# Nanobody variants against a cysteine-rich CPCC domain-containing protein

The target was a cysteine-rich CPCC domain-containing protein from Myxococcales.

Target sequence: MARRRRTYQREHREDDRRSPEETALLREHAERRRAFEDALEASNTLHGKELCPCCGLPTLTSRGDYETCVVCLWEDAGGEGDPRRVAPPNYVSLERARIAVAAHLRAYEAVHGGLLRGGVDPLVRAIKRFEGRLSRAEAALDRDDFAANLAQILSA

Starting nanobody, numbered sequentially rather than by an antibody scheme: QVQLVESGGGLVQAGGSLRLSCAASGFTSRIRYAYWYRQAPGKEREWVAAIDVGTGYSRYADSVKGRFTISRDNAKNTVYLQMNSLKPEDTAVYYCNVLAILALFEYEFYWGQGTQVTVSA

Folding the sequences together gives this model.
Amino acid sequence: MARRRRTYQREHREDDRRSPEETALLREHAERRRAFEDALEASNTLHGKELCPCCGLPTLTSRGDYETCVVCLWEDAGGEGDPRRVAPPNYVSLERARIAVAAHLRAYEAVHGGLLRGGVDPLVRAIKRFEGRLSRAEAALDRDDFAANLAQILSA
Amino acid sequence: QVQLVESGGGLVQAGGSLRLSCAASGFTSRIRYAYWYRQAPGKEREWVAAIDVGTGYSRYADSVKGRFTISRDNAKNTVYLQMNSLKPEDTAVYYCNVLAILALFEYEFYWGQGTQVTVSA
Repeated sequence: MARRRRTYQREHREDDRRSPEETALLREHAERRRAFEDALEASNTLHGKELCPCCGLPTLTSRGDYETCVVCLWEDAGGEGDPRRVAPPNYVSLERARIAVAAHLRAYEAVHGGLLRGGVDPLVRAIKRFEGRLSRAEAALDRDDFAANLAQILSA
Repeated sequence: QVQLVESGGGLVQAGGSLRLSCAASGFTSRIRYAYWYRQAPGKEREWVAAIDVGTGYSRYADSVKGRFTISRDNAKNTVYLQMNSLKPEDTAVYYCNVLAILALFEYEFYWGQGTQVTVSA
């Protein structure tokens, strides 16, 4: 396993102060998460999905069970109360992961369009189909490029 | 040493064309997305175009659709903005911006220094 290759030195070199761009990305994370919350509440379909605390997408079946988000690969240990804490299982803070994922999602949406453009129901169905393919070994998660995971979800 | 070098700006008459280049060098990580932004005097910086470098998919601001084309040449590690049917309102400093993926949950934005485009009536 490559877990020992992670280093907290990059976390210790980051200032507690965020750049204006990082602040905007965290705002975008919050806005995206709220948009998905609203869309799930408005749906008449019981999807059985919870939002990933890192990417805000409806990729989890429950919170706090160490489930891996099939989009951003965040392993959900449940806690969101200290987003700057660096600990297992991810060895990166939730705040830093949210910034990175929000940057990628902004970039993805700028090219491919908004993830809610067709409504939340088709997206959840696509996620469930991809999960099925993963369980049957007919697909694999890209561990280095989560935009590739989105592409697999949305092309199926 | 990571560098983005923009070129191709200049003075052109309305209706003319320019091609901007953004040459990337020194990258050890994968450039995944590239963007063009512009900023006119006294205005906020605005997004113009974006490209997924891996697939070639592109998207444009409404104000430039049909006139501007973003493209890339992966062998040269270069992104282009072809600007046709230029209007005086296209006058701005044009900036190249790239998102590079370093590792899971690690990214960096890199900005060029900008190139001036001036469209005279």

All structures and binding outcomes described here were predicted by computation, and none was measured in an assay.

## CDR3 and the neighbouring loops

The first variant combined I101R, L104P, Y107F and F109D in CDR3. On the target, Ile101 had touched His104; Leu104, Leu73; Tyr107, Ile99, Ala100 and Ala103; and Phe109, Glu21 and Ala103. Predicted binding worsened sharply, and no reliable binding mode emerged. Adding charges and a proline to a hydrophobic loop may have disrupted its packing.

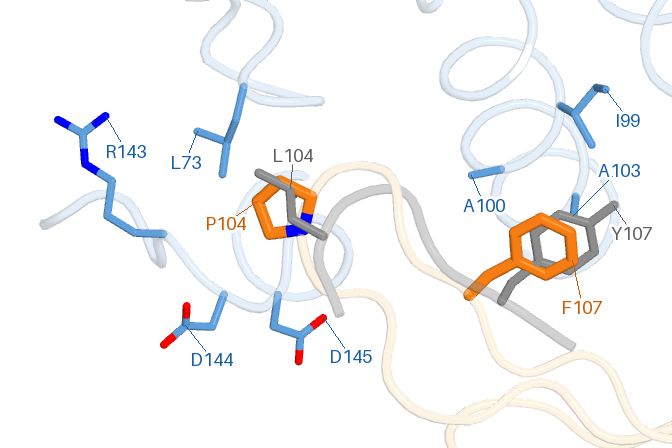
Y107F and L104P near target Leu73, Ile99, Ala100 and Ala103, with old side chains gray, new ones orange and target residues blue. Throughout, dashed lines are the polar contacts of just the one model drawn; the description keeps to bonds found in a majority of the models.

R32Y, Y33E, S58G and Y107F came next. In CDR1, Arg32 had formed a salt bridge with target Asp145, and Tyr33 had rested against target Ala107, Tyr108 and Val111; Ser58 in CDR2 had only grazed Val111. The predicted hold was far looser. The complex could not be modelled confidently, perhaps because CDR1 had surrendered both a charge pair and a hydrophobic contact.

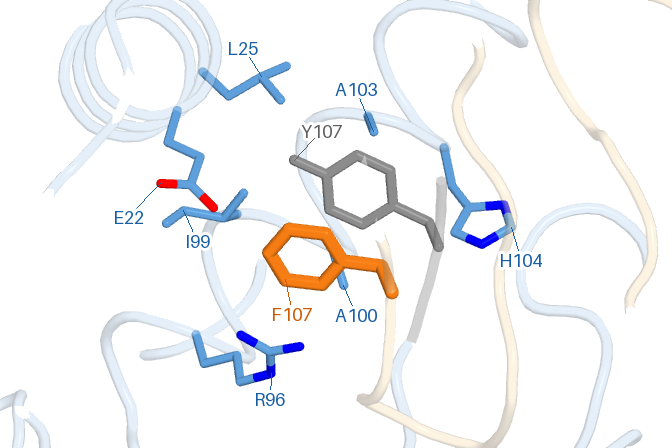
Y107F beside target Ile99, Ala100 and Ala103.

Y107F was then made alone, removing the hydroxyl from the ring lying on target Ile99, Ala100 and Ala103. This variant was predicted to associate about as readily as the starting design, which remained the current lead. Phenylalanine kept the same partners, suggesting that the hydroxyl was dispensable and that this mutation had not driven the earlier losses.

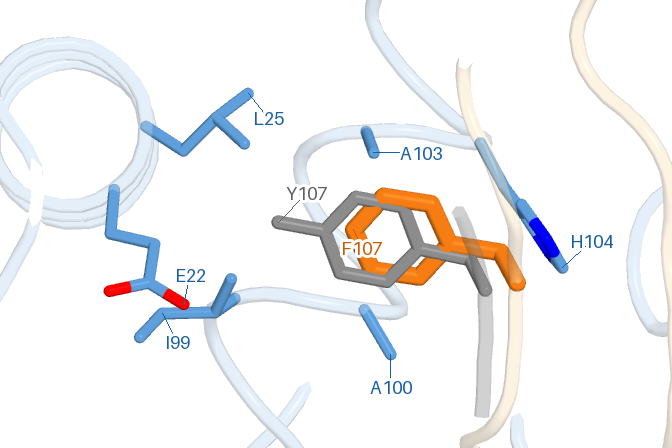
Y107F with target Leu25, Ile99, Ala100 and Ala103.

S58T added a methyl group to the serine at the edge of target Val111. The variant roughly matched the current lead in predicted binding and was not retained. Threonine remained just as peripheral, which probably explained the indifference.

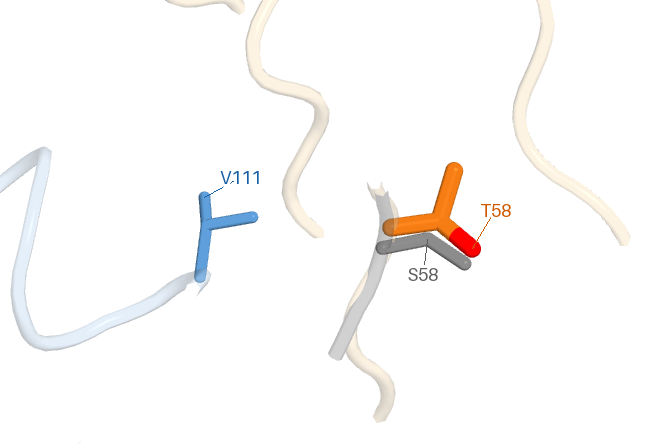
S58T near target Val111.

Another variant carried T55Y, L99I, F105L and F109I. Thr55 had brushed target His112, while Leu99 met target Ala103 and His104, and Phe109 met Glu21 and Ala103. Phe105 had nestled among target Cys72, Trp74, Val92, Ala97 and Val101. Predicted affinity fell steeply, and the binder's placement became uncertain. Leucine may have underfilled that hydrophobic pocket, though the mutations were not separated.

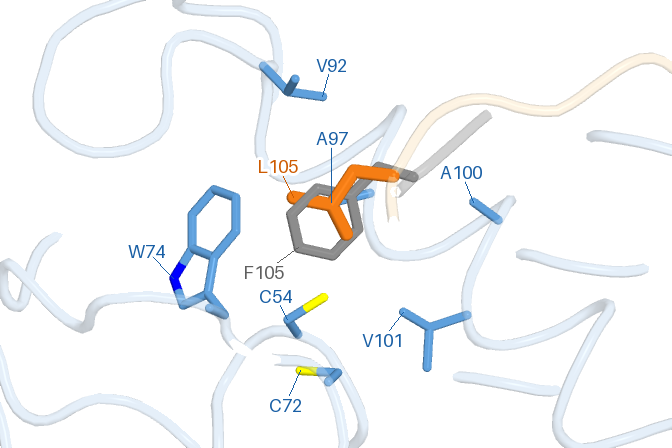
F105L among target Cys72, Trp74, Val92, Ala97 and Val101.

Y33G, D52Y, T55P and F109E were combined. Besides the Tyr33, Thr55 and Phe109 contacts, these affected Asp52, which had touched target Val111 and hydrogen-bonded to His112. Modelled binding worsened greatly, with no dependable arrangement of the complex. Losing the rings at positions 33 and 109 could have contributed, as could placing an acid near target Glu21.

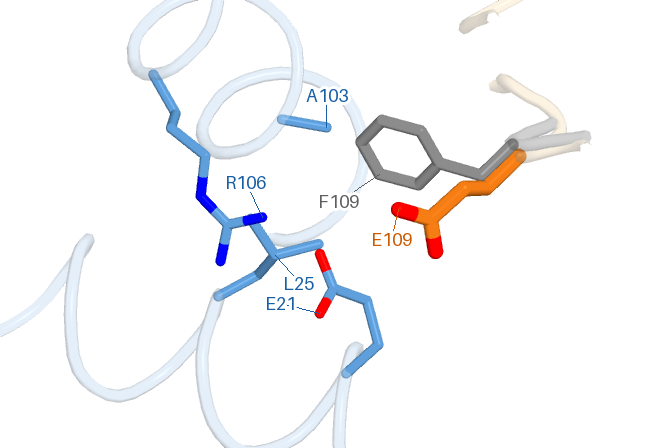
F109E, overlaid on the earlier design's pose, near target Glu21, Leu25 and Ala103.

## The CDR2 edge and the Asp144–Asp145 loop

Y57A and L104R replaced a tyrosine lying against target His112 and a leucine lying against target Leu73. The predicted hold was tighter, and this variant became the current lead. Ala57 only skimmed Val111 and His112, whereas Arg104 hydrogen-bonded to the Leu73 backbone and, through its own backbone, to target Asp144. These bonds plausibly helped anchor CDR3, but neither mutation was tested alone.

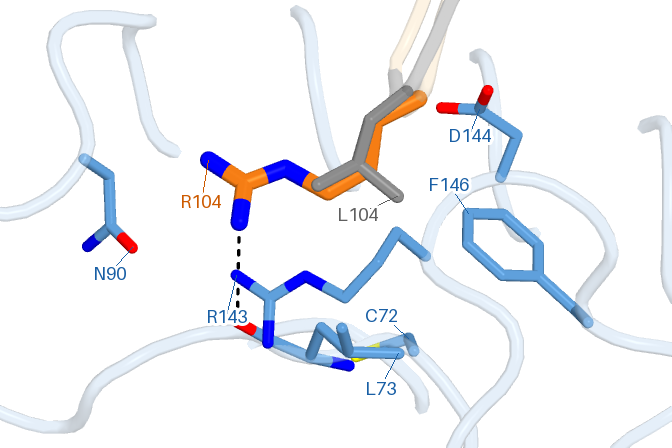
L104R with target Leu73, Arg143, Asp144 and Phe146.

R32L and L99E altered the binder's salt bridge to Asp145 and its nonpolar contact with target His104. The variant was predicted to associate far less readily than the current lead. Glu99 hydrogen-bonded to His104, but Leu32 scarcely reached the target, and the bond from Arg104 to Asp144 disappeared. The new hydrogen bond apparently could not offset these losses and the cost of partly burying a charge.

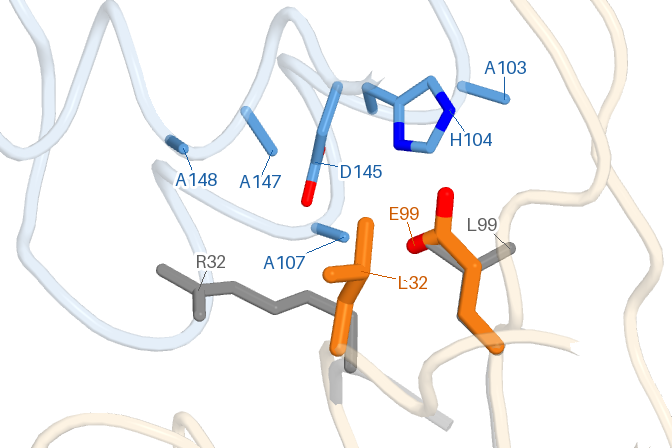
L99E and R32L near target Ala103, His104, Ala107 and Asp145.

A57G and S58G removed small side chains that had lightly touched target Val111 and, for Ala57, His112. This variant underperformed the current lead in predicted binding. Although binder Ile101 gained contact with Asp144, Asp52 lost its hydrogen bond to His112 and Tyr33 left target Tyr108. Consecutive glycines may have made CDR2 too flexible to position its neighbours.

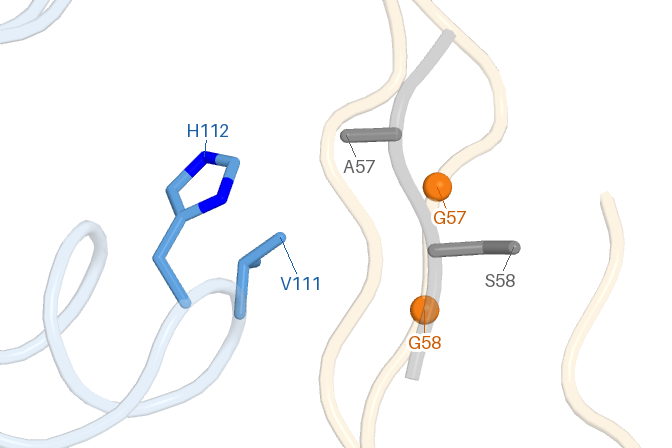
A57G and S58G beside target Val111 and His112.

## The helical face from Ile99 to Val111

Y107W enlarged the binder's ring over target Ile99, Ala100 and Ala103. Predicted affinity dropped. Tryptophan kept those partners and also reached target Leu25, so the contacts did not explain the decline. The site may simply have suited a single ring better.

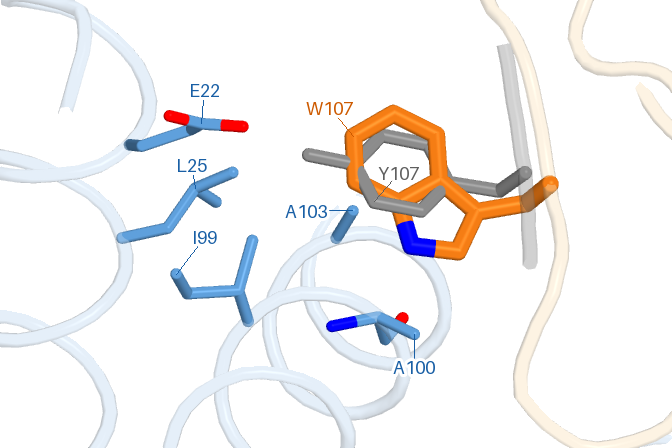
Y107W with target Leu25, Ile99, Ala100 and Ala103.

L99P was paired with Y107F, changing the residues against target His104 and the adjoining Ile99 patch. Predicted binding worsened. Pro99 made no lasting contact, Phe107 no longer reached Ile99, and the Arg104 bond to Asp144 was lost, although binder Phe105 and Phe109 gained packing. Because Y107F alone had been neutral in the starting design, proline was the likelier cause.

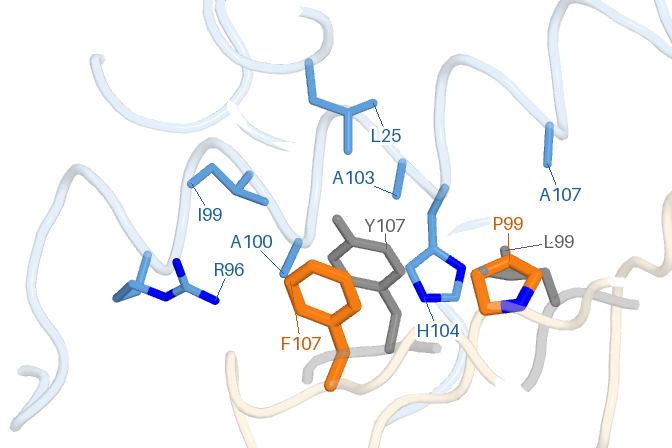
Y107F and L99P near target Ile99, Ala100, Ala103 and His104.

Y33E and F105K introduced charges at aromatic positions. In the current lead, Tyr33 touched target Ala107, Tyr108, Val111 and Ala147, and Phe105 touched target Trp74, Val92, Ala97, Val101 and Phe146. The predicted hold was much looser, and no credible complex was obtained. Both surfaces were largely nonpolar and probably offered little compensation for stripping water from a charged group.

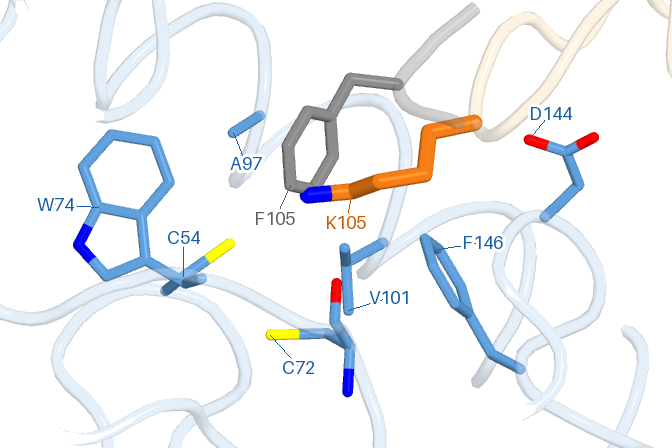
F105K, overlaid on the earlier design's pose, among target Trp74, Ala97, Val101 and Phe146.

Y33H placed a smaller, more polar ring on the same Tyr33 site. The variant was predicted to associate about as readily as the current lead and was not carried forward. His33 retained only target Ala107 and Val111, while binder Ile101 gained Asp144 and Phe105 gained Ala100. A ring covering the centre of this patch seemed sufficient, perhaps aided by those adjustments.

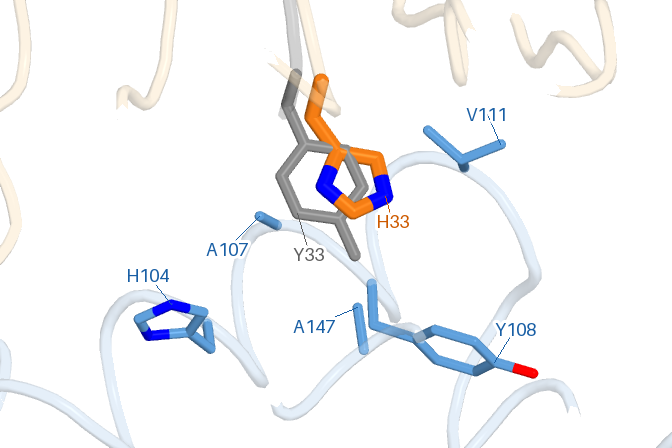
Y33H with target Ala107, Tyr108, Val111 and Ala147.

L99F replaced the leucine whose only steady partner was now target His104. This variant outperformed the current lead in predicted binding and succeeded it. Phe99 spanned target Ala103, His104 and Ala107, and binder Ile101 gained contact with Asp144. The small alanines probably left room for a flat ring to cover more of the helix.

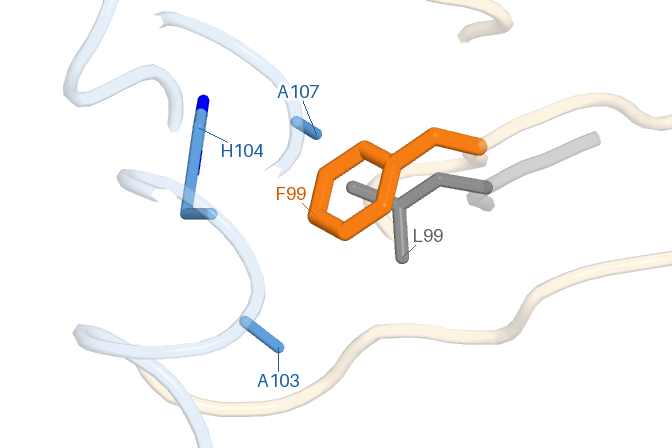
L99F against target Ala103, His104 and Ala107.

## CDR1 and CDR2 around Val111 and Asp145

A50I, V53I, T55D and I101V were introduced together. Ala50 had touched target Val111, Val53 had no stable partner, Thr55 had grazed His112, and Ile101 had met target His104, Asp144 and Asp145. Predicted affinity climbed, making this the current lead. The CDR2 substitutions added no partners, and Val101 relinquished Asp145. Binder Arg32 gained Ala147, but Tyr35 lost its packing and hydrogen bond with Ala107, and Asp52 lost packing on His112. Isoleucine may have fitted Val111 more snugly, although the contacts offered no clear explanation.

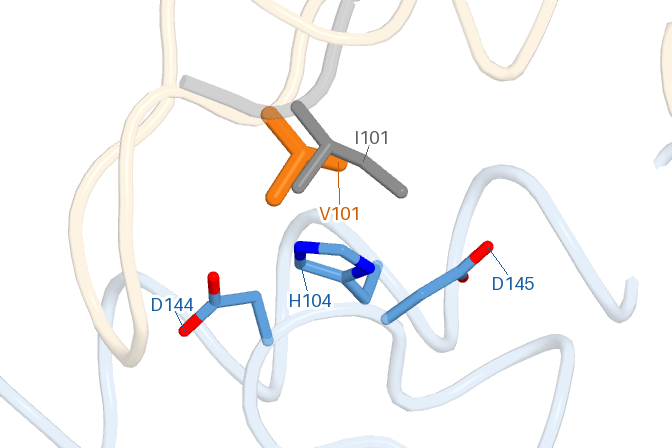
I101V near target His104, Asp144 and Asp145.

R32I and Y33R shifted the CDR1 positive charge along by one residue. Arg32 had engaged target Asp145 and Ala147, and Tyr33 had covered its nonpolar patch. Predicted binding worsened substantially. Arg33 took over the Asp145 salt bridge but kept only Ala107 from that patch, while Ile32 merely touched Asp145. Binder Asp52 also lost its bond to His112. Relocating the charge apparently could not replace the original pairing of arginine and ring.

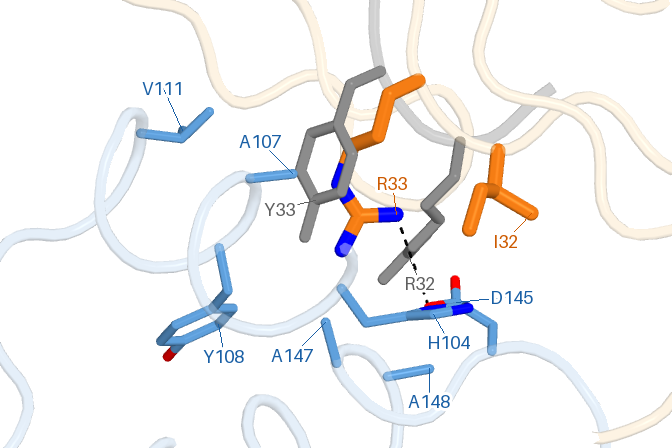
Y33R and R32I near target Ala107, Tyr108, Val111 and Asp145.

R32Q, I50A, D55S and A57V changed the Asp145 salt bridge, the Val111 contact and two light contacts near His112. The predicted hold was far looser. Gln32 hydrogen-bonded to target His104 and Asp145, Ala50 still touched Val111, and Val57 met His112. However, binder Arg30 lost its salt bridge to target Asp142, and Arg104 its bond to Asp144. Weaker engagement of the acidic loop was a plausible, though unisolated, cause.

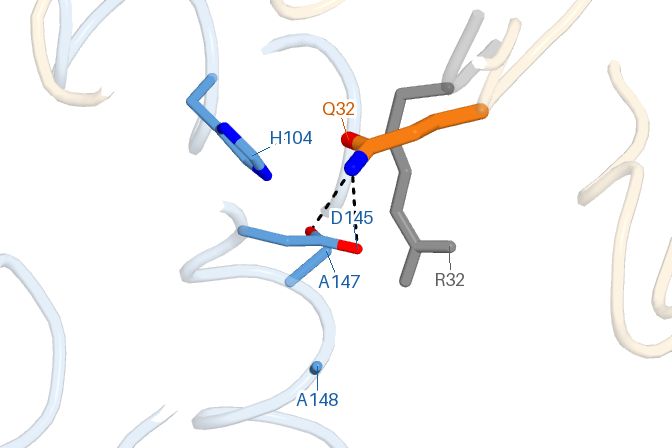
R32Q with target His104, Asp145 and Ala147.

## The interface as a whole

The best design carried A50I, V53I, T55D, Y57A, L99F, I101V and L104R. Its interface was modelled confidently, and its predicted binding far exceeded that of the starting nanobody.

Final sequence: QVQLVESGGGLVQAGGSLRLSCAASGFTSRIRYAYWYRQAPGKEREWVAIIDIGDGASRYADSVKGRFTISRDNAKNTVYLQMNSLKPEDTAVYYCNVFAVLARFEYEFYWGQGTQVTVSA

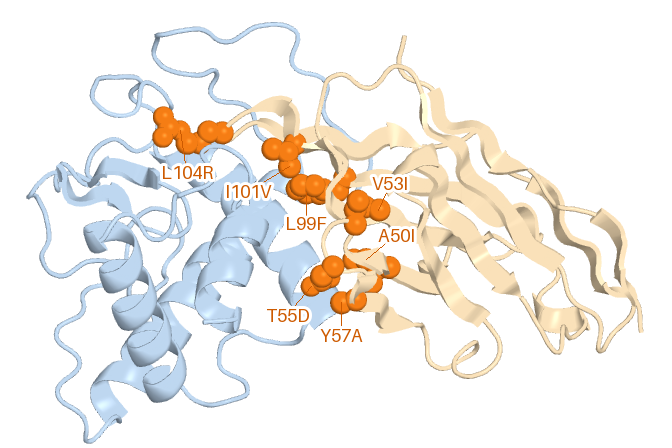
The final complex, with the target pale blue, the binder pale orange and side chains differing from the start as orange spheres.

The predictions favored aromatic binder residues along the target's helical face: phenylalanine at 99 over Ala103 and His104, tyrosine or histidine at 33 over Ala107 and Val111, and tyrosine or phenylalanine at 107 over Ile99 and Ala100. Phe105 occupied the hydrophobic pocket around target Trp74 and Val101 in every lead. Of the retained mutations, only L99F was shown to help on its own.

The predictions also favored keeping binder Arg30 and Arg32 against the acidic loop bearing Asp142 and Asp145, with Arg104 alongside and its backbone bonded to Asp144. In the best design, Ile50 and Arg59 met target Val111, Asp52 hydrogen-bonded to His112, and Val101 lay against His104 and Asp144.

They disfavored tryptophan at binder position 107 and paired glycines at 57 and 58. On the weaker evidence of combined mutations, they also argued against replacing Arg32 or Phe105, putting proline at 99, and placing charged side chains at 33, 99 or 105.